Mutations in an antibody Fv against a DUF2188 domain-containing protein from Verrucomicrobiota

Target sequence: MTTLIEIRPHRGGWQCYEGKGVAPYFIEADAKGSAIDYATNRMKGRTGEIRVYDAAGAIERTIAFDGCR

Starting Fv (heavy chain H: and light chain L:, each numbered sequentially; target residues carry no prefix): VH: EVQLVESGAEVKKPGASVKVSCKASGYTFTDHPMHWVRQAPGQRLEWMGWIFADDGETKYSQKFQDRVTITRDTSASTAYMELSSLRSEDTAIYYCARLMLGSSTPDDDDTSYALDYWGQGTLVTVSS VL: QSALTQPASVSGSPGQSITISCTGTSSNPRLLLFVSWFQQHPGKAPKLMLYDVSKRPSGVSSRFSGSKSGNTASLTISGLQAEDEADYYCSSYESIFMFVFGGGTKLTVL

The two are predicted to dock like this:
């Protein structure tokens, strides 16, 4: 029901992690923006959040979804 | 133990479509993206696209985007690749290949993005 | 232009070591971050020999090793055996599970 997507810097790129060990990885020039866009599209119609982490492993940003989009 | 078994060879005429199947066993089908890669005679391997079996999300190579459709049937643990508007240049062996699992934890540095198990290949011949 | 360049062929004698190169031709500095190597015997599917530059899957001989320096990844096969004669392909990960393959290298064991 509630979806959590975690976006982390990883080996010079950005990983979009949703559990089960499957994690799309972004390495283009704006990899962070691309990962957030990907996760946002996956959250359409879902309830939950996207957590964006900084390089130190702390949450930099949380984006909440209430299932209306 | 992990096995990917593809459907049999096909002979097609130009303009037709082909649909190749890939039945997976020995692992949880919905945990791994499935990729399709082709190889024309004497040519390099050419990536075509992938499907994530869990939710059916797809990504296609720009070269094939207007002619390829990748689908799956989770109840049959089977992926499908359909290529339309066939031409003689589409004569090739078509492989399915499983993506190795990514990291199981967010900060694990042993994550890998590699095609670890391959089907036996399906020869598709396009001739008039 | 192709993103990955390999020599068309290499050869060696039984017992020797050989190296096959895979050079990125794009300006993307993250190309070759996740490099895989595949062995393909005639009429067979590719077999994964190395991933993440230098890691071996279970069951692959330690005679196969990998490295990367700058914009070039390398596969080294030590103690060449007749069964090592095959085509070898490098591949590199692109975003969102996309891959690009090198043109392949035919290894002949003389």
């Amino acid at each position: 029901m509630t979806t959590l997507i975690e976006i982390r810097p990883h080996r010079g790129g950005w990983q979009c992690y949703e559990g089960k060990g499957v994690a799309p990885y972004f390495i283009e020039a704006d990899a962070k923006g691309s990962a957030i866009d990907y996760a946002t599209n996956r959250m359409k119609g879902r309830t939950g959040e996207i957590r964006v982490y900084d390089a130190a492993g702390a949450i930099e940003r949380t984006i909440a979804f209430d299932g209306c989009r | 133990e992990v096995q990917l078994v593809e459907s049999g060879a096909e002979v097609k005429k130009p303009g037709a479509s082909v649909k190749v199947s890939c039945k997976a066993s020995g692992y949880t089908f919905t945990d791994h993206p499935m990729h399709w890669v082709r190889q024309a005679p004497g040519q390099r391997l050419e990536w075509m696209g992938w499907i994530f079996a869990d939710d059916g999300e797809t990504k296609y190579s720009q070269k094939f985007q207007d002619r390829v459709t990748i689908t799956r049937d989770t109840s049959a643990s089977t992926a499908y690749m359909e290529l339309s508007s066939l031409r003689s240049e589409d004569t090739a062996i078509y492989y399915c290949a499983r993506l190795m699992l990514g990291s199981s934890t967010p900060d694990d540095d042993d994550t890998s993005y590699a095609l670890d198990y391959w089907g036996q290949g399906t020869l598709v011949t396009v001739s008039s | 232009q192709s993103a990955l360049t390999q020599p068309a062929s290499v050869s060696g004698s039984p017992g020797q070591s050989i190296t096959i190169s895979c050079t990125g031709t794009s300006s993307n500095p993250r190309l070759l971050l996740f490099v895989s190597w595949f062995q393909q015997h005639p009429g067979k599917a590719p077999k994964l020999m190395l991933y993440d530059v230098s890691k071996r899957p279970s069951g692959v001989s330690s005679r196969f090793s990998g490295s990367k320096s700058g914009n070039t990844a390398s596969l080294t096969i030590s103690g060449l055996q007749a069964e090592d004669e095959a085509d070898y392909y490098c591949s590199s990960y692109e975003s969102i599970f996309m891959f690009v393959f090198g043109g392949g290298t035919k290894l002949t064991v003389l």

All structures and effects on binding were predicted by computation, and none was measured.

1. With L:I96Y, in CDR-L3, the modelled interface improved over the starting design. The isoleucine had rested against F26, in a target loop, and formed a main-chain hydrogen bond with Y25. Tyrosine kept both contacts and also reached P24 and the helix residue Y38. Nearby, H:D54 gained a salt bridge to R42, while H:E57 lost its hydrogen bond to Y38. The ring's wider coverage of this largely aromatic patch may have contributed, and the variant became the running best.

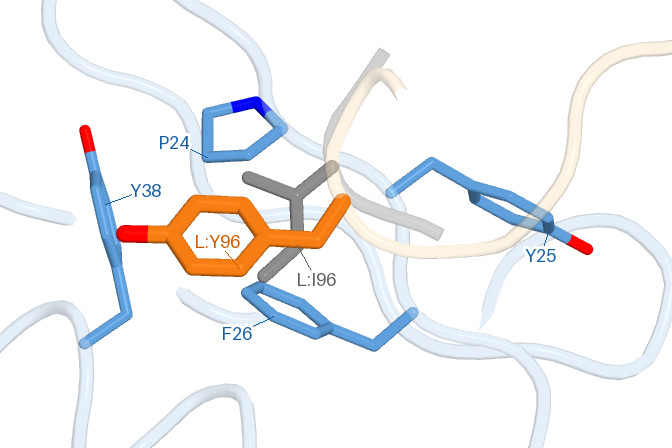
L:I96Y beside target P24, Y25, F26 and Y38, with the old side chain in gray, the new one in orange and target residues in blue. In every panel, a dashed line is a polar contact in that particular model; the discussion ignores those that don't recur across predictions.

2. H:F52R, in CDR-H2, left predicted binding essentially unchanged. Phenylalanine had lain against V22 and R42. Arginine retained the V22 contact and hydrogen-bonded to Y38, but brought a positive charge close to R42, whose salt bridge with H:D54 gave way to one with H:E57. The new bond and the charge repulsion may have offset each other. The mutation was not kept.

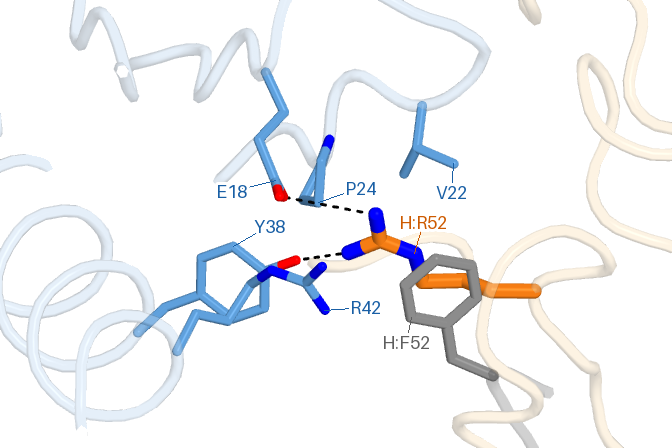
H:F52R with target E18, V22, P24, Y38 and R42.

3. The CDR-H3 variant H:Y113R ranked far lower than the running best. Tyrosine had hydrogen-bonded to Q15 and the backbone of A23 while lying against A23 and Y25. The arginine variant could not be placed reliably on the target, so its contacts were unknown. A flexible, charged side chain was probably a poor substitute for a ring that both covered this surface and positioned a hydroxyl.

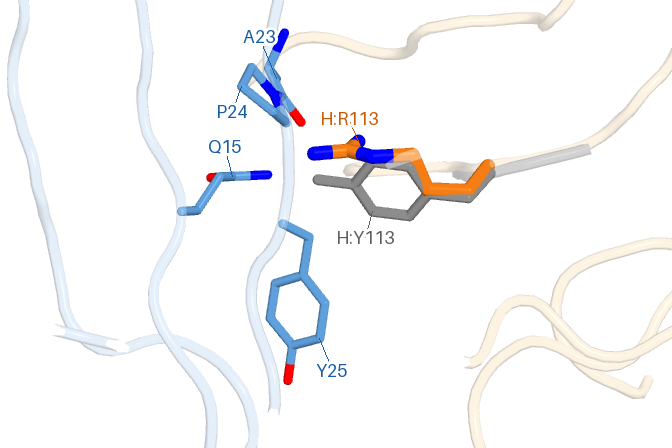
H:Y113R laid onto the earlier design's pose, with target Q15, A23, P24 and Y25.

4. L:Y96W scored about level with the running best. Tryptophan preserved the main-chain bond with Y25 and the contacts with F26 and Y38, gave up P24, and added a contact with S34 and a hydrogen bond to E28. H:D31 also formed a salt bridge with K20. The larger ring was accommodated, but the extra contacts brought no clear advantage, and tyrosine stayed.

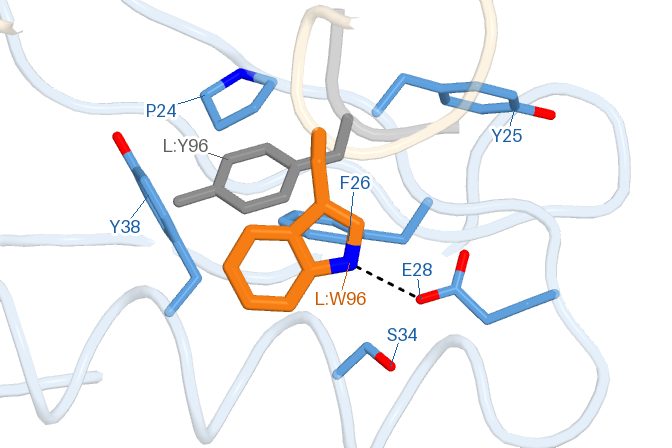
L:Y96W among target P24, Y25, F26, E28, S34 and Y38.

5. L:S95L, in CDR-L3, made the modelled interface deteriorate sharply. Serine had hydrogen-bonded to the backbone of I27 and to E28, and the leucine variant gave no dependable model of the complex. Leucine has no hydroxyl to make those bonds, and its bulk may also have crowded this polar stretch of the target loop. The mutation was dropped.

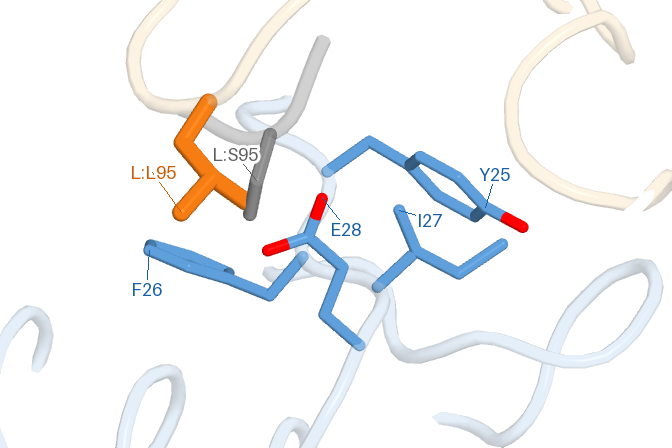
L:S95L next to target Y25, F26, I27 and E28.

6. H:S103P, in CDR-H3, came out ahead in the prediction. Serine had only grazed Y17, whereas proline settled against Q15 and Y17 on a target strand and A23 in the adjoining loop. L:S95 also gained a contact with I27. The compact nonpolar ring appeared to fill underused space, and its restricted backbone may have steadied CDR-H3. This variant, carrying L:I96Y as well, became the running best.

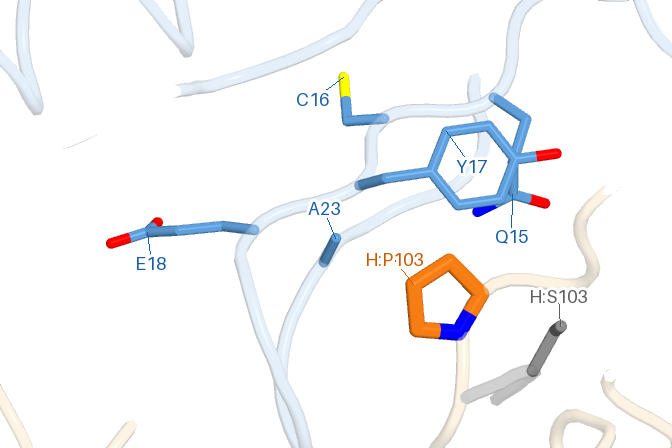
H:S103P with target Q15, C16, Y17, E18 and A23.

7. The double mutation H:E57I and L:Y96V scored far below the running best. H:E57, in CDR-H2, had made no persistent target contact, and isoleucine only brushed N41 and R42. Valine at L:96 kept the bond with Y25 and the F26 contact but no longer reached P24 or Y38. Like charges also drew together, H:D54 with E18 and L:K55 with R11. The smaller side chain, the removal of an acid near R42 and these repulsions could not be separated as causes. Neither mutation was kept.

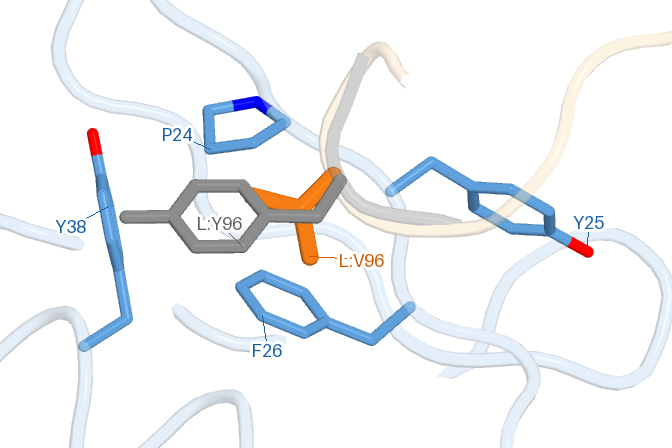
L:Y96V, one mutation of the pair, with target P24, Y25, F26 and Y38.

8. When H:F52R was made in the design containing H:P103, it ranked neither higher nor lower. Arginine again kept the V22 contact, bonded to Y38 and placed its charge near R42, where phenylalanine had made an uncharged contact. H:G102 gained a main-chain bond with G21, while H:P106 lost touch with R8 and L:S95 lost its packing against I27. Gains and losses seemed to balance, and phenylalanine remained.

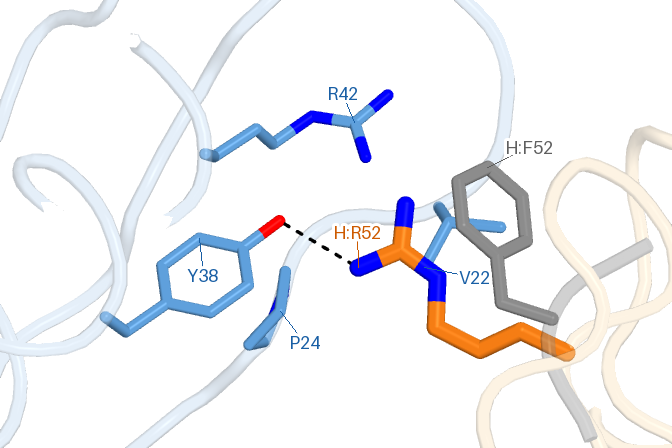
H:F52R near target V22, P24, Y38 and R42.

9. H:T105S together with L:Y96A left predicted binding about the same. At H:105, in CDR-H3, threonine had been marginally in contact with Y17, and serine was equally peripheral to Q15 and Y17. Alanine at L:96 gave up P24 and Y38 but kept F26 and the main-chain bond with Y25. In CDR-H1, H:D31 and H:P33 gained contacts around K20 and G21, while the salt bridge from H:D54 to R42 was lost. The contacts did not explain why this pair fared so much better than the valine pair, but an aromatic ring at L:96 was evidently not indispensable. The running best was retained.

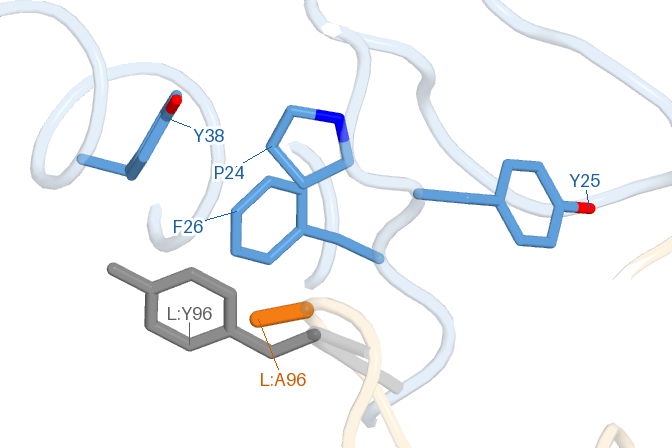
L:Y96A, one mutation of the pair, with target P24, Y25, F26 and Y38.

10. Predicted binding was reduced by L:Y93F, in CDR-L3. Tyrosine had both lain against Y25 and hydrogen-bonded to its backbone, and phenylalanine kept only the ring contact. A new main-chain bond between H:G102 and G21 did not compensate. Because the two side chains differ only by a hydroxyl, the lost bond to Y25 was the likely cause, and tyrosine was kept.

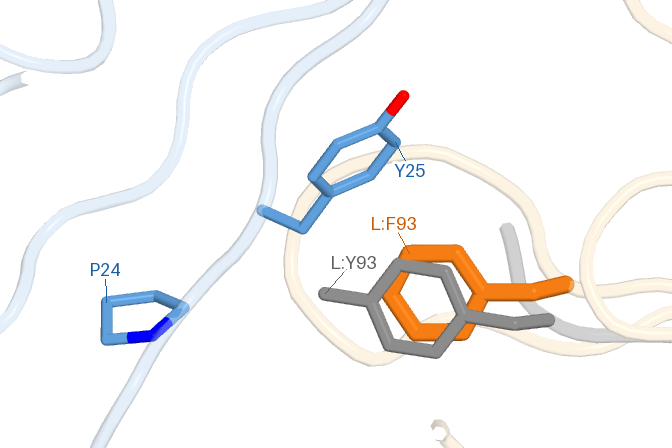
L:Y93F beside target P24 and Y25.

11. H:Y113L ranked lower than the running best. Leucine still met Y25 but could not reproduce the tyrosine's hydrogen bonds to Q15 and the backbone of A23. H:S104 also lost its backbone bond to Y17, although the heavy chain picked up contacts with G19, K20 and G21. Nonpolar contact alone appeared insufficient at H:113, and the mutation was discarded.

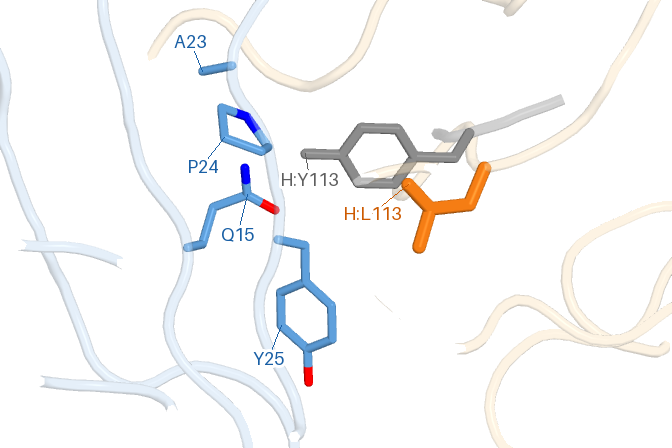
H:Y113L with target Q15, A23, P24 and Y25.

12. The variant combining H:L101N and L:S95T scored above the running best. In CDR-H3, leucine had been in contact with G21 and V22, whereas asparagine only skimmed V22. Threonine at L:95 preserved the serine's hydrogen bonds to the I27 backbone and E28, though not its packing against I27. Elsewhere, H:H32 came to rest against V22 and L:L33 formed a backbone hydrogen bond to R11. The mutated residues gained no contacts themselves, so the benefit may have come from a small reseating of the loops, and it could not be assigned to either mutation. Both were carried forward in the new running best.

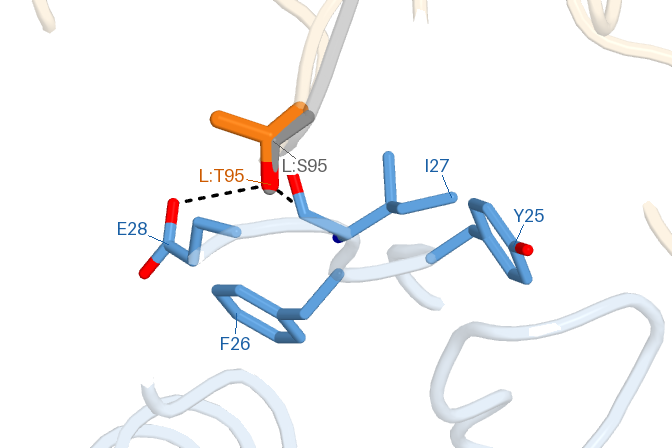
L:S95T, one mutation of the pair, with target Y25, F26, I27 and E28.

13. H:F52R paired with H:G102N came out behind in the prediction. Phenylalanine had by now been only lightly in contact with V22 and R42; arginine lay against V22 and bonded to Y38, again with its charge near R42. Asparagine at H:102 met A23, where glycine had just reached V22. However, H:D31 lost its main-chain bond with V22, H:H32 lost its V22 contact, and the bond from L:L33 to R11 disappeared. H:F52R alone had been neutral in earlier designs, so replacing the glycine may have mattered, but it was not tested separately. Neither mutation was adopted.

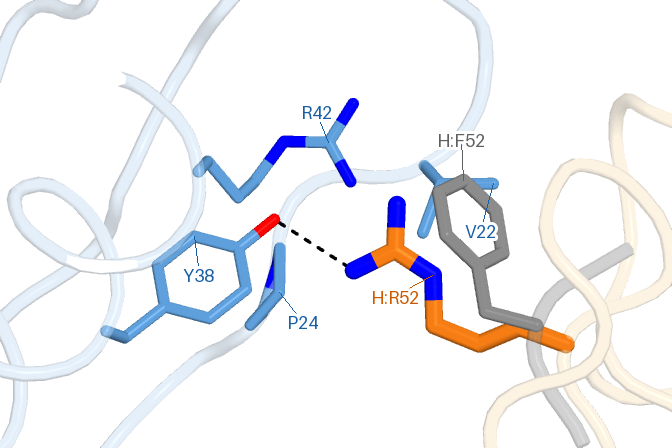
H:F52R, made alongside H:G102N, with target V22, P24, Y38 and R42.

14. L:T95L reduced predicted binding severely. Threonine had hydrogen-bonded to the I27 backbone and E28, and with leucine the position of the Fv on the target became uncertain. This matched the result of replacing serine with leucine and supported the inference that the site suited a small side chain bearing a hydroxyl. Threonine stayed.

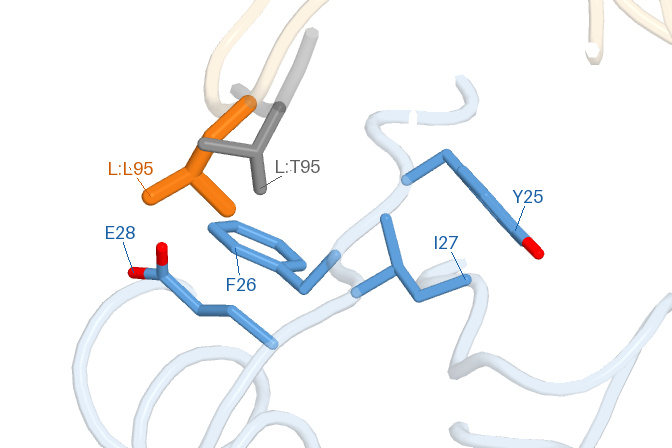
L:T95L next to target Y25, F26, I27 and E28.

15. The modelled interface deteriorated with H:P106Y and H:Y113M, both in CDR-H3. Proline had covered E6, R8 and Y17 on the target's strands, and tyrosine retained only R8 and Y17. Methionine at H:113 made just glancing contacts with Q15, A23 and Y25, losing the tyrosine's hydrogen bonds and its close fit against P24 and Y25. The bond from H:S104 to Y17 was also lost. The result agreed with the other H:113 substitutions, although H:P106Y may have contributed, and the pair was rejected.

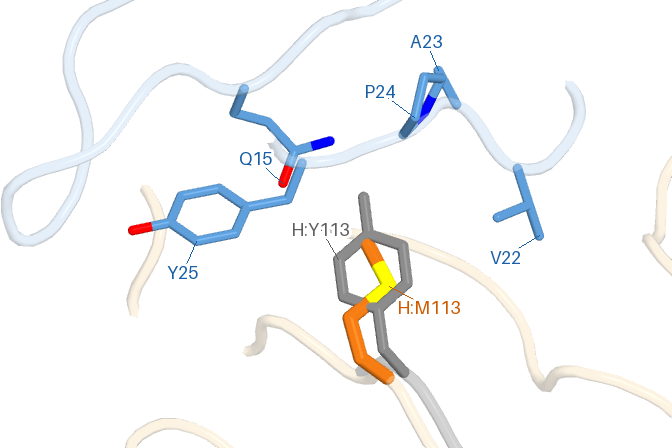
H:Y113M, one mutation of the pair, with target Q15, V22, A23, P24 and Y25.

16. With L:L33G, in CDR-L1, predicted binding was about unchanged. Leucine had lain against R11 and Y25 and made a backbone hydrogen bond to R11, while glycine kept only a faint R11 contact. L:K55 came close to the like charge of R11, and H:P103 gained a contact with Y17. These changes did not readily explain the tolerance, though L:F34 covered the same target residues and may have made the leucine partly redundant. The running best was left as it was.

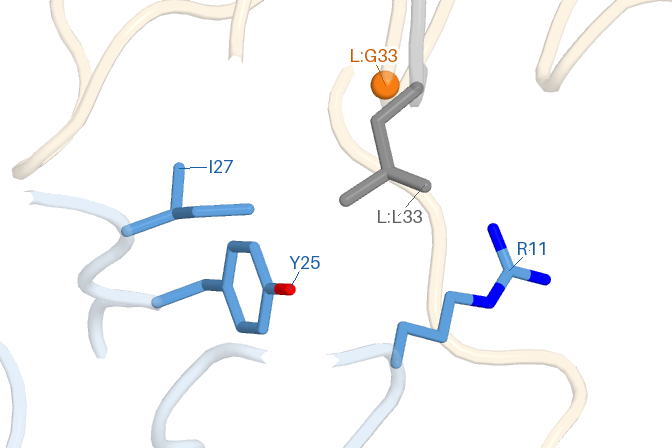
L:L33G with target R11, Y25 and I27.

17. H:F52R combined with L:E94L scored below the running best. Arginine replaced the phenylalanine's light contacts with a closer V22 contact and a bond to Y38, still beside the positive charge of R42. At L:94, in CDR-L3, glutamate and leucine alike only brushed I27. H:P103 and L:L33 gained contacts, but H:D31, H:H32 and H:P33 all lost theirs with V22. CDR-H1 had also loosened in variant 13, suggesting that arginine at H:52 might disturb it in this background, although neither pair isolated that effect. The mutations were not kept.

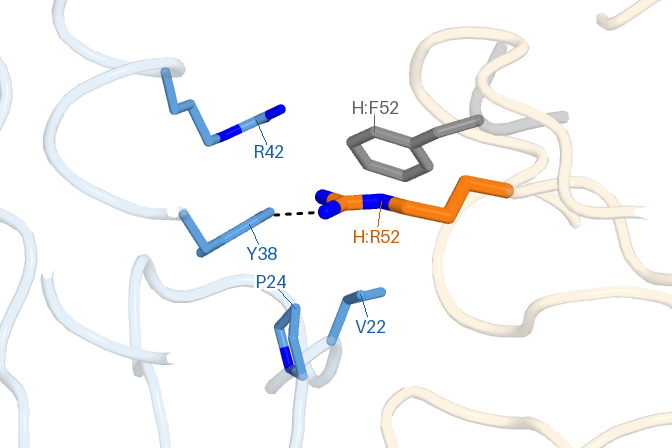
H:F52R, made alongside L:E94L, with target V22, P24, Y38 and R42.

The best design overall was variant 12, which carried L:I96Y, H:S103P, H:L101N and L:S95T. It ranked far higher than the starting design, and its interface was predicted with confidence.

Final Fv: VH: EVQLVESGAEVKKPGASVKVSCKASGYTFTDHPMHWVRQAPGQRLEWMGWIFADDGETKYSQKFQDRVTITRDTSASTAYMELSSLRSEDTAIYYCARLMNGPSTPDDDDTSYALDYWGQGTLVTVSS VL: QSALTQPASVSGSPGQSITISCTGTSSNPRLLLFVSWFQQHPGKAPKLMLYDVSKRPSGVSSRFSGSKSGNTASLTISGLQAEDEADYYCSSYETYFMFVFGGGTKLTVL

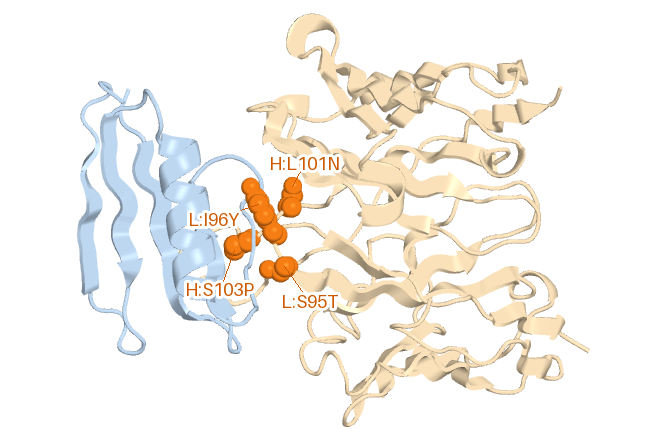
The whole final complex, with the target in pale blue, the binder in pale orange and the side chains that differ from the start as orange spheres.

The predictions favored a binder that gripped the target loop from K20 to E28 with hydroxyl-bearing side chains, which could bond to its backbone. The clearest preferences were tyrosine at H:113, bonding to Q15 and A23 and lying against P24 and Y25; tyrosine at L:93, engaging both the ring and backbone of Y25; and serine or threonine at L:95, bonding to I27 and E28. Tyrosine at L:96 was favored over isoleucine and spanned P24, F26 and Y38, although tryptophan did about as well, as did alanine in one paired variant. Proline was favored over serine at H:103, beside Q15.

Around this core, the best model placed CDR-H1 and L:F97 against V22, H:S104 and H:P106 at Y17, and L:F34 against R11 and Y25. Acidic side chains met the target's arginines, H:D54 and H:D55 at R42 and L:D52 at R11, though they were never mutated to test their importance. The predictions argued against leucine at L:95, phenylalanine at L:93, and charged or aliphatic replacements for H:Y113. Arginine at H:52, next to the target's R42, offered no gain in any variant.